How does an antibody hold on to a surface that is both greasy and charged? Our target, a bacterial ammonia-forming cytochrome nitrite reductase, offers helices where phenylalanines sit among acidic side chains, next to a loop with exposed backbone. A binder has to cover the hydrophobic parts without stranding the polar ones.

Here is the target: MAGGRTEGSRGGHPAPDLELRNRALDELVALIHDLAASRTGGRSDEALAGARALQRKAQFMVDFVEAENSMGFHAPQEAARILGEAIDYARQGQLALRGELSPRP

And here is the starting antibody Fv: VH: QVQLVQSGAEVKKPGSSVKVSCKASGGIPRFVVWIWVRQAPGQGLEWMGRILEPFGIANYAQKFQGRVTITADKSTTTAYMELSSLRSEDTAVYYCARFSGGRGRKPTLDWGQGTLVTVSS VL: DIQMTQSPSTLSASVGDRVTITCRASQSVSDSLAWYQQKPGKAPKLLIYKASNLHSGVPSRFSGSGSGTEFTLTISSLQPDDFATYYCQQGYQLPFTFGQGTKLEIK

Co-folded model of the target and the binder:
């Protein structure tokens, strides 16, 4: 499910969308680990449904950006917007598992 | 391979609207992007817009902003492109394309057969 | 919008020839450049993506090069099946604009 972290910077010209992609992946991995821990700790499927939906949304956005980038159809500004949404969804899922915020649909 | 089948040719009057459908057969991809491109007779390809399914994120070329709406229906695996306030220069073959795949799988780009829309005064 | 300009508009060549089609972007598109082949009455077919990568199933006589604003598509030994119109498309900035096309006529 979660992709591997891609290392990279090139001289004095960092790759901002790579940095944002890695940040999104880190948040997604954290959410996946929190979901696994919550399941092992006895949380029901119903209690995890919101966080799982947020995990699926974040994962699809990362997968889309990676696929378009591999084909060279990736506007940097739009990619940043999509990756920002992925980060937001993953953080919301993590918070929902801690009981701080309700997951959004 | 995935096949995309578009709705049939249409003849329209200026000022009206057209809605072209594009149905995918086979496969359940992990993500889908529907793309619409048109080609006026004897002319080149023109990118119109796209929609990222299932999130409903759409982007349109500025030329069509306000006149084009691209939608998708996951339950029927069909995308639609609606172009309103038609003019004679909108006469073209309209193509759908579908970019699909997921992490760990090679992405694919599939094309529909094209739909001729003729706008006659 | 980024304008993509192809040259030449029409190219006549014989089977066996090496042909080169060029594409110029009005501003840098990095390596976000694709080449398509289109035959009359058919949808476009992807040949090259990301400037130089050959798409699956495309004959090795096709190659792409360039970055930034200048790109080329080369057919090393023209075959009868290569009669078509060729388009470049930039994928760097929405809308993902196409070049105006190059019609390749085989003598």
């Amino acid at each position: 499910m979660a992709g591997g972290r891609t290392e990279g910077s090139r001289g004095g010209h960092p790759a901002p969308d790579l940095e944002l992609r890695n940040r999104a992946l880190d948040e997604l991995v954290a959410l996946i680990h929190d979901l696994a821990a919550s399941r092992t700790g006895g949380r029901s499927d119903e209690a995890l449904a919101g966080a799982r939906a947020l995990q699926r949304k974040a994962q699809f956005m990362v997968d889309f950006v990676e696929a378009e980038n591999s084909m060279g159809f990736h506007a940097p500004q739009e990619a940043a917007r999509i990756l920002g949404e992925a980060i937001d969804y993953a953080r919301q899922g993590q918070l929902a598992l801690r009981g701080e915020l309700s997951p959004r649909p | 391979q995935v096949q995309l089948v578009q709705s049939g040719a249409e003849v329209k009057k200026p000022g009206s609207s057209v809605k072209v459908s594009c149905k995918a057969s086979g496969g359940i991809p992990r993500f889908v992007v529907w793309i619409w491109v048109r080609q006026a007779p004897g002319q080149g390809l023109e990118w119109m817009g796209r929609i990222l399914e299932p999130f409903g994120i759409a982007n349109y070329a500025q030329k069509f902003q306000g006149r084009v709406t691209i939608t998708a229906d996951k339950s029927t695996t069909t995308a639609y492109m609606e172009l309103s306030s038609l003019r004679s220069e909108d006469t073209a073959v309209y193509y759908c394309a579908r970019f699909s795949g997921g992490r760990g799988r090679k992405p694919t780009l599939d094309w529909g057969q094209g739909t001729l829309v003729t706008v006659s005064s | 919008d980024i304008q993509m300009t192809q040259s030449p508009s029409t190219l006549s060549a014989s089977v066996g020839d090496r042909v080169t089609i060029t594409c110029r972007a009005s501003q840098s598109v990095s390596d976000s450049l694709a080449w398509y082949q289109q035959k009359p009455g058919k949808a476009p077919k992807l040949l090259i993506y990301k400037a130089s990568n050959l798409h699956s199933g495309v004959p090795s006589r096709f190659s792409g090069s360039g970055s930034g604003t200048e790109f080329t598509l080369t057919i090393s030994s023209l075959q009868p099946d290569d009669f078509a119109t060729y388009y470049c498309q930039q994928g760097y900035q929405l809308p993902f604009t196409f070049g105006q096309g190059t019609k390749l006529e085989i003598k």

Every structure and outcome you will hear about is computed, not measured. Numbering runs sequentially along each chain, without an antibody numbering scheme.

At the outset, the heavy chain covers the target's Phe60 and Phe64, with salt bridges from heavy-chain Arg30 to target Asp63 and from heavy-chain Arg50 to target Glu68. The light chain meets the target from Met71 to Glu78.

We begin with light-chain Ser30 to Met together with light-chain Gly91 to Met, a predicted improvement on the starting design. Position 30 has no steady contact before or after. Position 91, in CDR-L3, keeps its backbone hydrogen bond to target His74 and now also lays a side chain against target Gly72 and Phe73. Across the interface, heavy-chain Phe55 gains hydrophobic contacts while heavy-chain Arg103 loses a salt bridge. The packing at 91 is a plausible cause, though the mutations arrive together. Both carry forward.

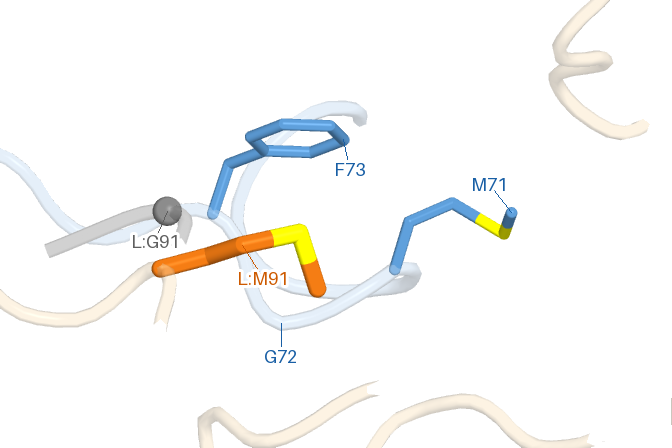
Light-chain Gly91 to Met beside target Met71, Gly72 and Phe73, with the old side chain gray, the new one orange and the target blue. The close-ups each come from a single predicted structure, whose polar contacts are dashed; some don't hold up in repeat predictions, and the text doesn't count them.

Next is light-chain Met91 to Tyr, likely a far poorer binder than the running best. The model can no longer place the complex with confidence, so we have no new contacts to read. Perhaps a flexible methionine fits against the loop where a broad, rigid ring cannot.

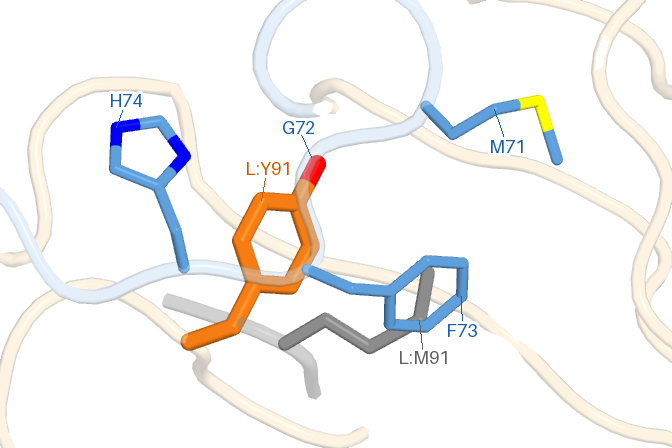
Light-chain Met91 to Tyr, with target Met71, Gly72, Phe73 and His74.

Now take heavy-chain Leu52 to Tyr. Honestly, the prediction looks like a step backward. The leucine, in CDR-H2, rests on target Phe64, whereas the tyrosine variant has no reliable binding geometry. Crowding is a reasonable guess, but only a guess.

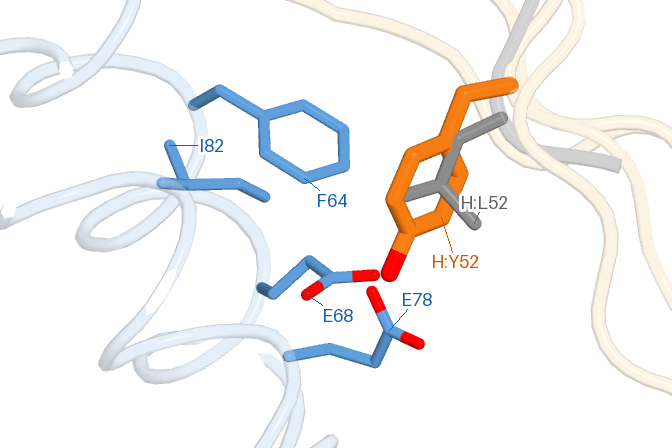
Heavy-chain Leu52 to Tyr, laid onto the earlier design's pose, with target Phe64, Glu68, Glu78 and Ile82.

With light-chain Lys50 to Ser, there is reason to expect weaker binding. This CDR-L2 lysine lies against target Met71 and Gly72, which serine hardly reaches, and light-chain Met91 also loses Gly72. We tend to think of lysine as a charge, but here its long carbon chain seems to be the useful part.

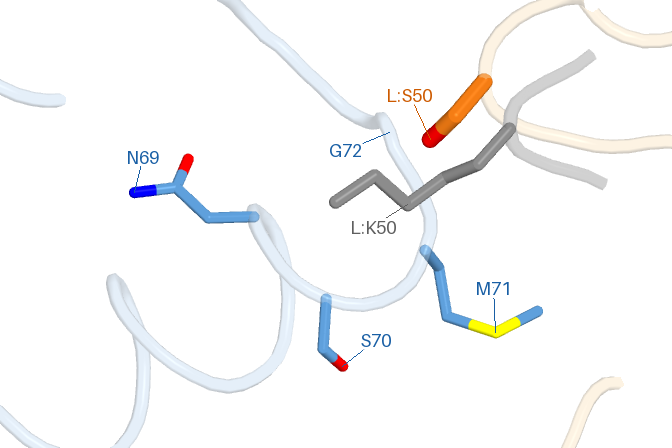
Light-chain Lys50 to Ser, with target Asn69, Ser70, Met71 and Gly72.

Heavy-chain Val33 to Leu may, by the prediction, leave the binder less potent than the running best. Both residues touch target Phe64 from CDR-H1. With leucine, however, heavy-chain Phe55 loses target Phe64 and Ile82, and light-chain Met91 loses Gly72. The longer side chain may prop its neighbors away from the surface.

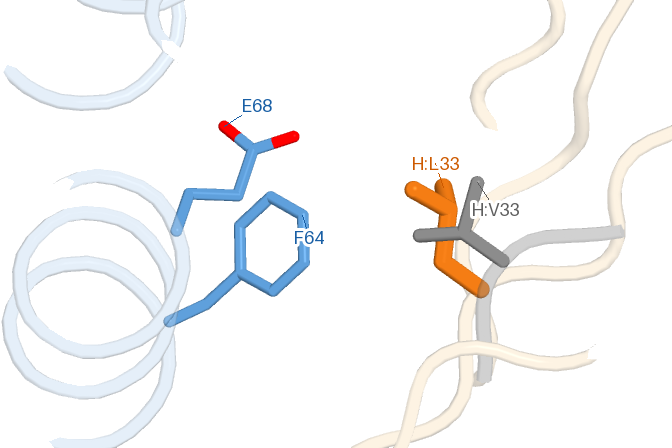
Heavy-chain Val33 to Leu, with target Phe64 and Glu68.

If heavy-chain Asn59 to Val is tested, it is expected to come out behind the running best. The asparagine, in CDR-H2, hydrogen-bonds to target Glu78. Valine has no donor to offer a carboxylate and only grazes it, which probably explains the loss. Heavy-chain Phe55 again slips off Phe64 and Ile82.

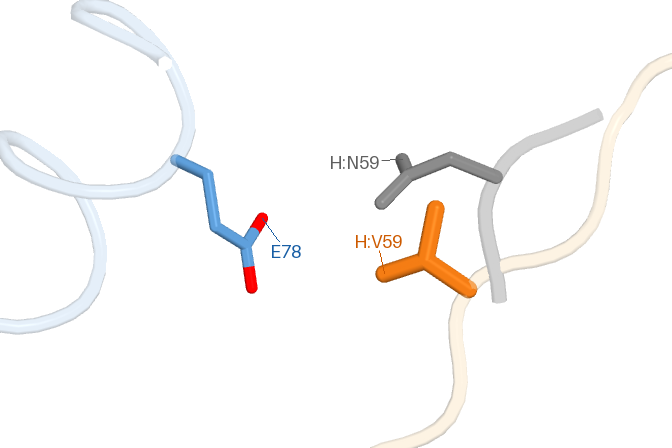
Heavy-chain Asn59 to Val, with target Glu78.

Our next trial is light-chain Phe96 to Tyr, a predicted improvement on the running best. This CDR-L3 ring stays on target Phe73 and now also contacts His74 and hydrogen-bonds to its backbone, while light-chain Tyr92 gives up its contact with His74. The added hydroxyl appears to satisfy a polar group without sacrificing the aromatic packing. Tyr96 carries forward.

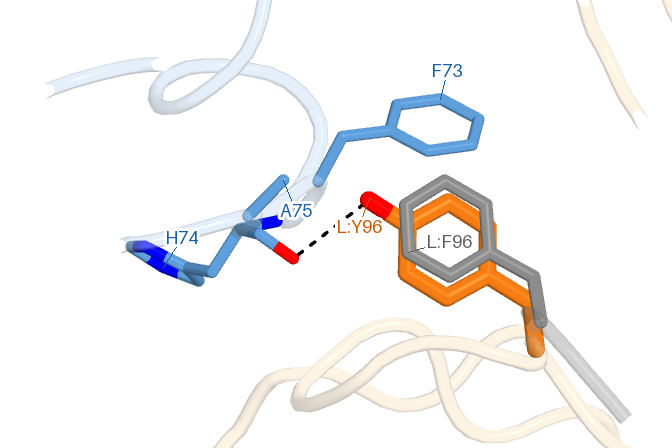
Light-chain Phe96 to Tyr, with target Phe73, His74 and Ala75.

Then comes heavy-chain Arg103 to Leu with light-chain Met91 to Gly, likely a poorer binder than the running best. The CDR-H3 arginine has no steady contact by now, and leucine only brushes target Asp63. Glycine keeps the backbone bond to His74 but gives up the packing on Gly72 and Phe73. Other light-chain residues move onto the loop, yet Tyr96 loses its hydrogen bond. I suspect position 91, although this pair cannot prove it.

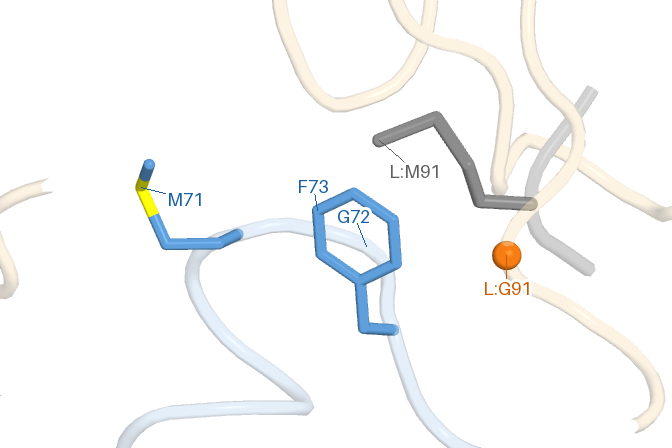
Light-chain Met91 to Gly, with target Met71, Gly72 and Phe73.

What about light-chain Tyr96 to Ile? Frankly, the computed result looks like a long step backward. Isoleucine still touches target Phe73, but the contact and hydrogen bond with His74 are gone, and heavy-chain Phe99 loses Phe73. New contacts from light-chain Tyr92 and Leu94 evidently do not compensate. Hydrophobic character alone seems insufficient here.

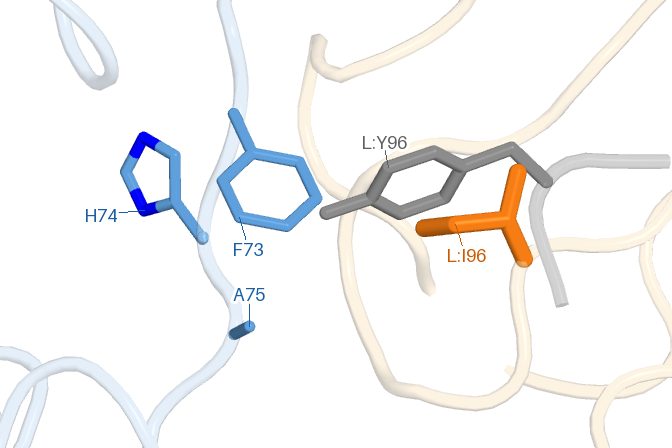
Light-chain Tyr96 to Ile, with target Phe73, His74 and Ala75.

For heavy-chain Ile57 to Thr, we have reason to expect stronger binding. In CDR-H2, isoleucine leans on target Arg81, while threonine instead hydrogen-bonds to target Glu78. Light-chain Tyr92 also picks up target Pro16. A small hydroxyl-bearing residue plausibly suits this charged patch better than hydrocarbon does. Thr57 joins the running best.

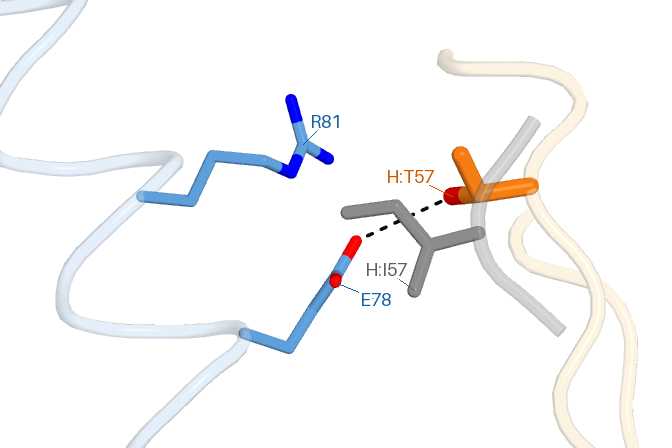
Heavy-chain Ile57 to Thr, with target Glu78 and Arg81.

Heavy-chain Arg30 to Ser, paired with heavy-chain Phe31 to Tyr, may render the binder far less potent, according to the model. In CDR-H1, serine forfeits the salt bridge to target Asp63 and scarcely reaches Phe60. Tyrosine keeps the ring's contacts with Phe60, Phe64 and Ala67, but not with Asp63. So both positions let go of that aspartate, and we cannot apportion the cost between them.

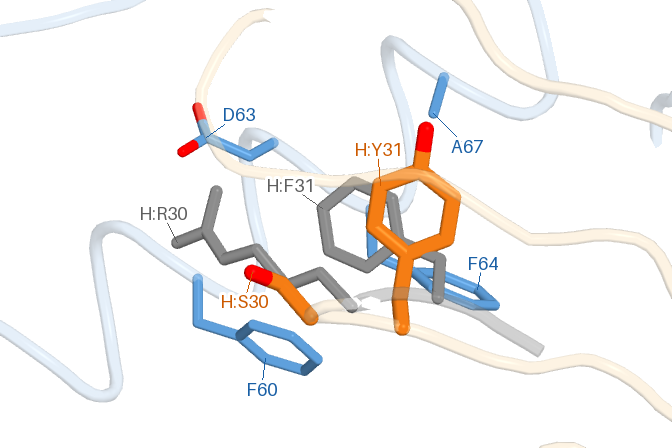
Heavy-chain Arg30 to Ser and Phe31 to Tyr, with target Phe60, Asp63, Phe64 and Ala67.

Put light-chain Met91 to Gly and light-chain Tyr96 to Phe to the test together, and they are predicted to land far behind the running best. Both restore starting residues. Position 91 loses its packing on target Gly72 and Phe73, position 96 loses its hydrogen bond to His74, and heavy-chain Phe99 comes off Phe73. This fits the idea that the two side chains help secure the same loop.

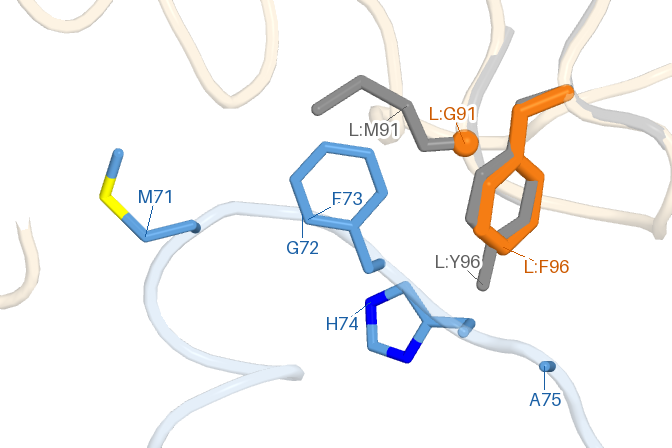
Light-chain Met91 to Gly and Tyr96 to Phe, with target Met71, Gly72, Phe73, His74 and Ala75.

We turn to heavy-chain Thr108 to Ser, with essentially no predicted change from the running best. Either residue at this CDR-H3 position only skims target Met71, so the methyl group apparently has little to do. The threonine stays.

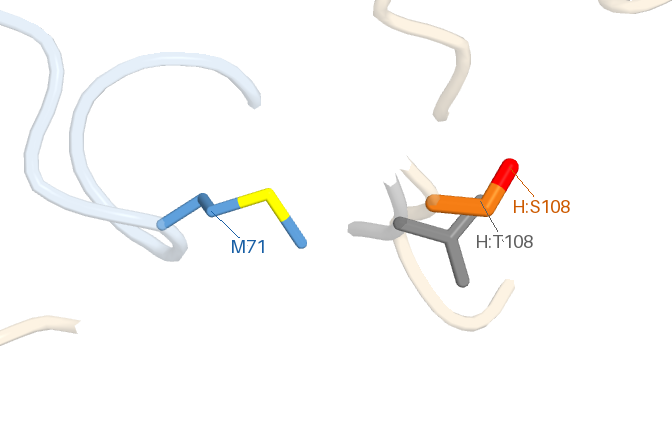
Heavy-chain Thr108 to Ser, with target Met71.

Heavy-chain Leu52 to Ala with light-chain Ser28 to Gln is likely a better binder than the running best. Alanine gives up leucine's contact with target Glu78 and most of its contact with Phe64. In CDR-L1, glutamine just reaches target His13, where serine has no steady partner. Those local changes do not explain the gain, though heavy-chain Ile35 now meets target Phe73. Less bulk at 52 might let the surfaces settle, which would fit the tyrosine result, but neither mutation is isolated. Both carry forward.

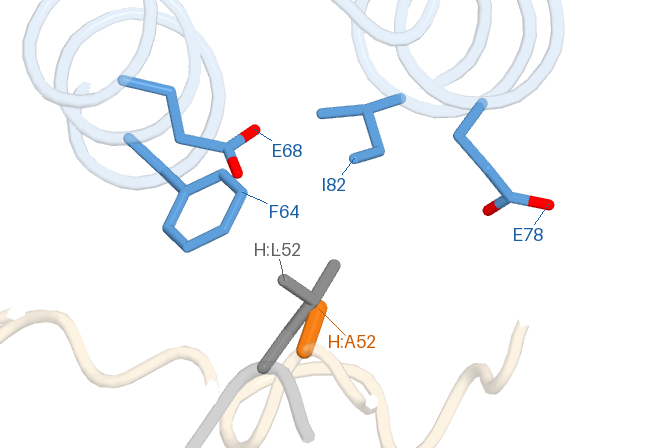
Heavy-chain Leu52 to Ala, with target Phe64, Glu68, Glu78 and Ile82.

Consider heavy-chain Leu109 to Gly with light-chain Tyr49 to Val. Honestly, the modelled outcome looks like a large step backward. The CDR-H3 leucine lightly touches target Met71 and Phe73, and glycine has no steady contact. At framework position 49, valine still meets Met71. The heavy chain's contacts rearrange: Arg50 gains a salt bridge to target Glu78, but Val33 loses Phe64, and Phe99 loses Ala67 and Glu68. Shrinking these side chains may remove support around Met71, with either or both responsible.

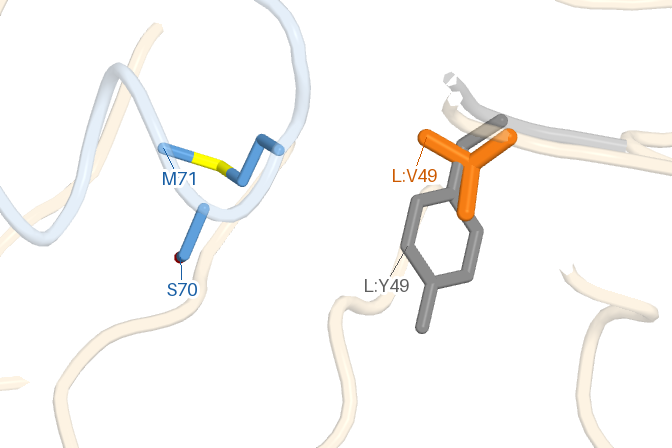
Light-chain Tyr49 to Val, with target Ser70 and Met71.

The best design overall therefore carries heavy-chain Ala52 and Thr57, with light-chain Gln28, Met30, Met91 and Tyr96. It is predicted to bind far better than the start, with a confidently modelled interface in which light-chain Met30 now lies against target His13, Pro14 and Ala15.

Here is its sequence: VH: QVQLVQSGAEVKKPGSSVKVSCKASGGIPRFVVWIWVRQAPGQGLEWMGRIAEPFGTANYAQKFQGRVTITADKSTTTAYMELSSLRSEDTAVYYCARFSGGRGRKPTLDWGQGTLVTVSS VL: DIQMTQSPSTLSASVGDRVTITCRASQQVMDSLAWYQQKPGKAPKLLIYKASNLHSGVPSRFSGSGSGTEFTLTISSLQPDDFATYYCQQMYQLPYTFGQGTKLEIK

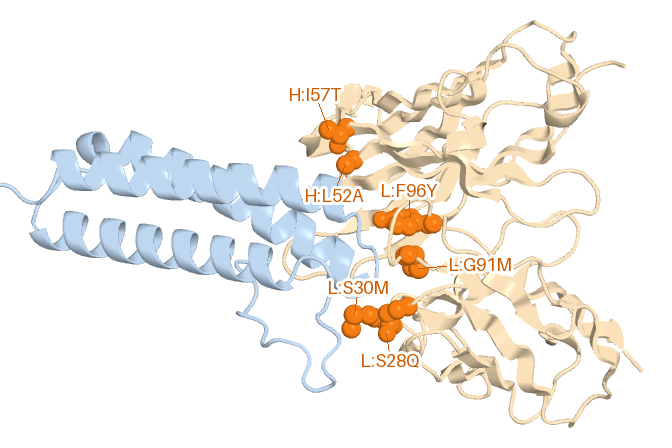
The whole final complex, with the target pale blue, the binder pale orange and the side chains that differ from the start as orange spheres.

So what does this target want? Along its Met71 to His74 loop, the predictions favor close packing combined with backbone hydrogen bonds: a flexible methionine at light-chain 91, a ring with a hydroxyl at light-chain 96, and a long side chain at light-chain 50. Light-chain Tyr49 and heavy-chain Leu109 are best kept as a pair.

Over the target's Phe60 and Phe64, they favor heavy-chain Phe31 and Phe55, with compact residues at heavy-chain 33 and probably 52. For the acids, the favored design keeps heavy-chain Arg30 on Asp63 and Arg50 on Glu68, and offers Glu78 small hydrogen-bond donors at heavy-chain 57 and 59.

They disfavor tyrosine at light-chain 91 or heavy-chain 52, extra length at heavy-chain 33, pure hydrocarbon at heavy-chain 57 or 59, and stripping back the side chains that hold the loop.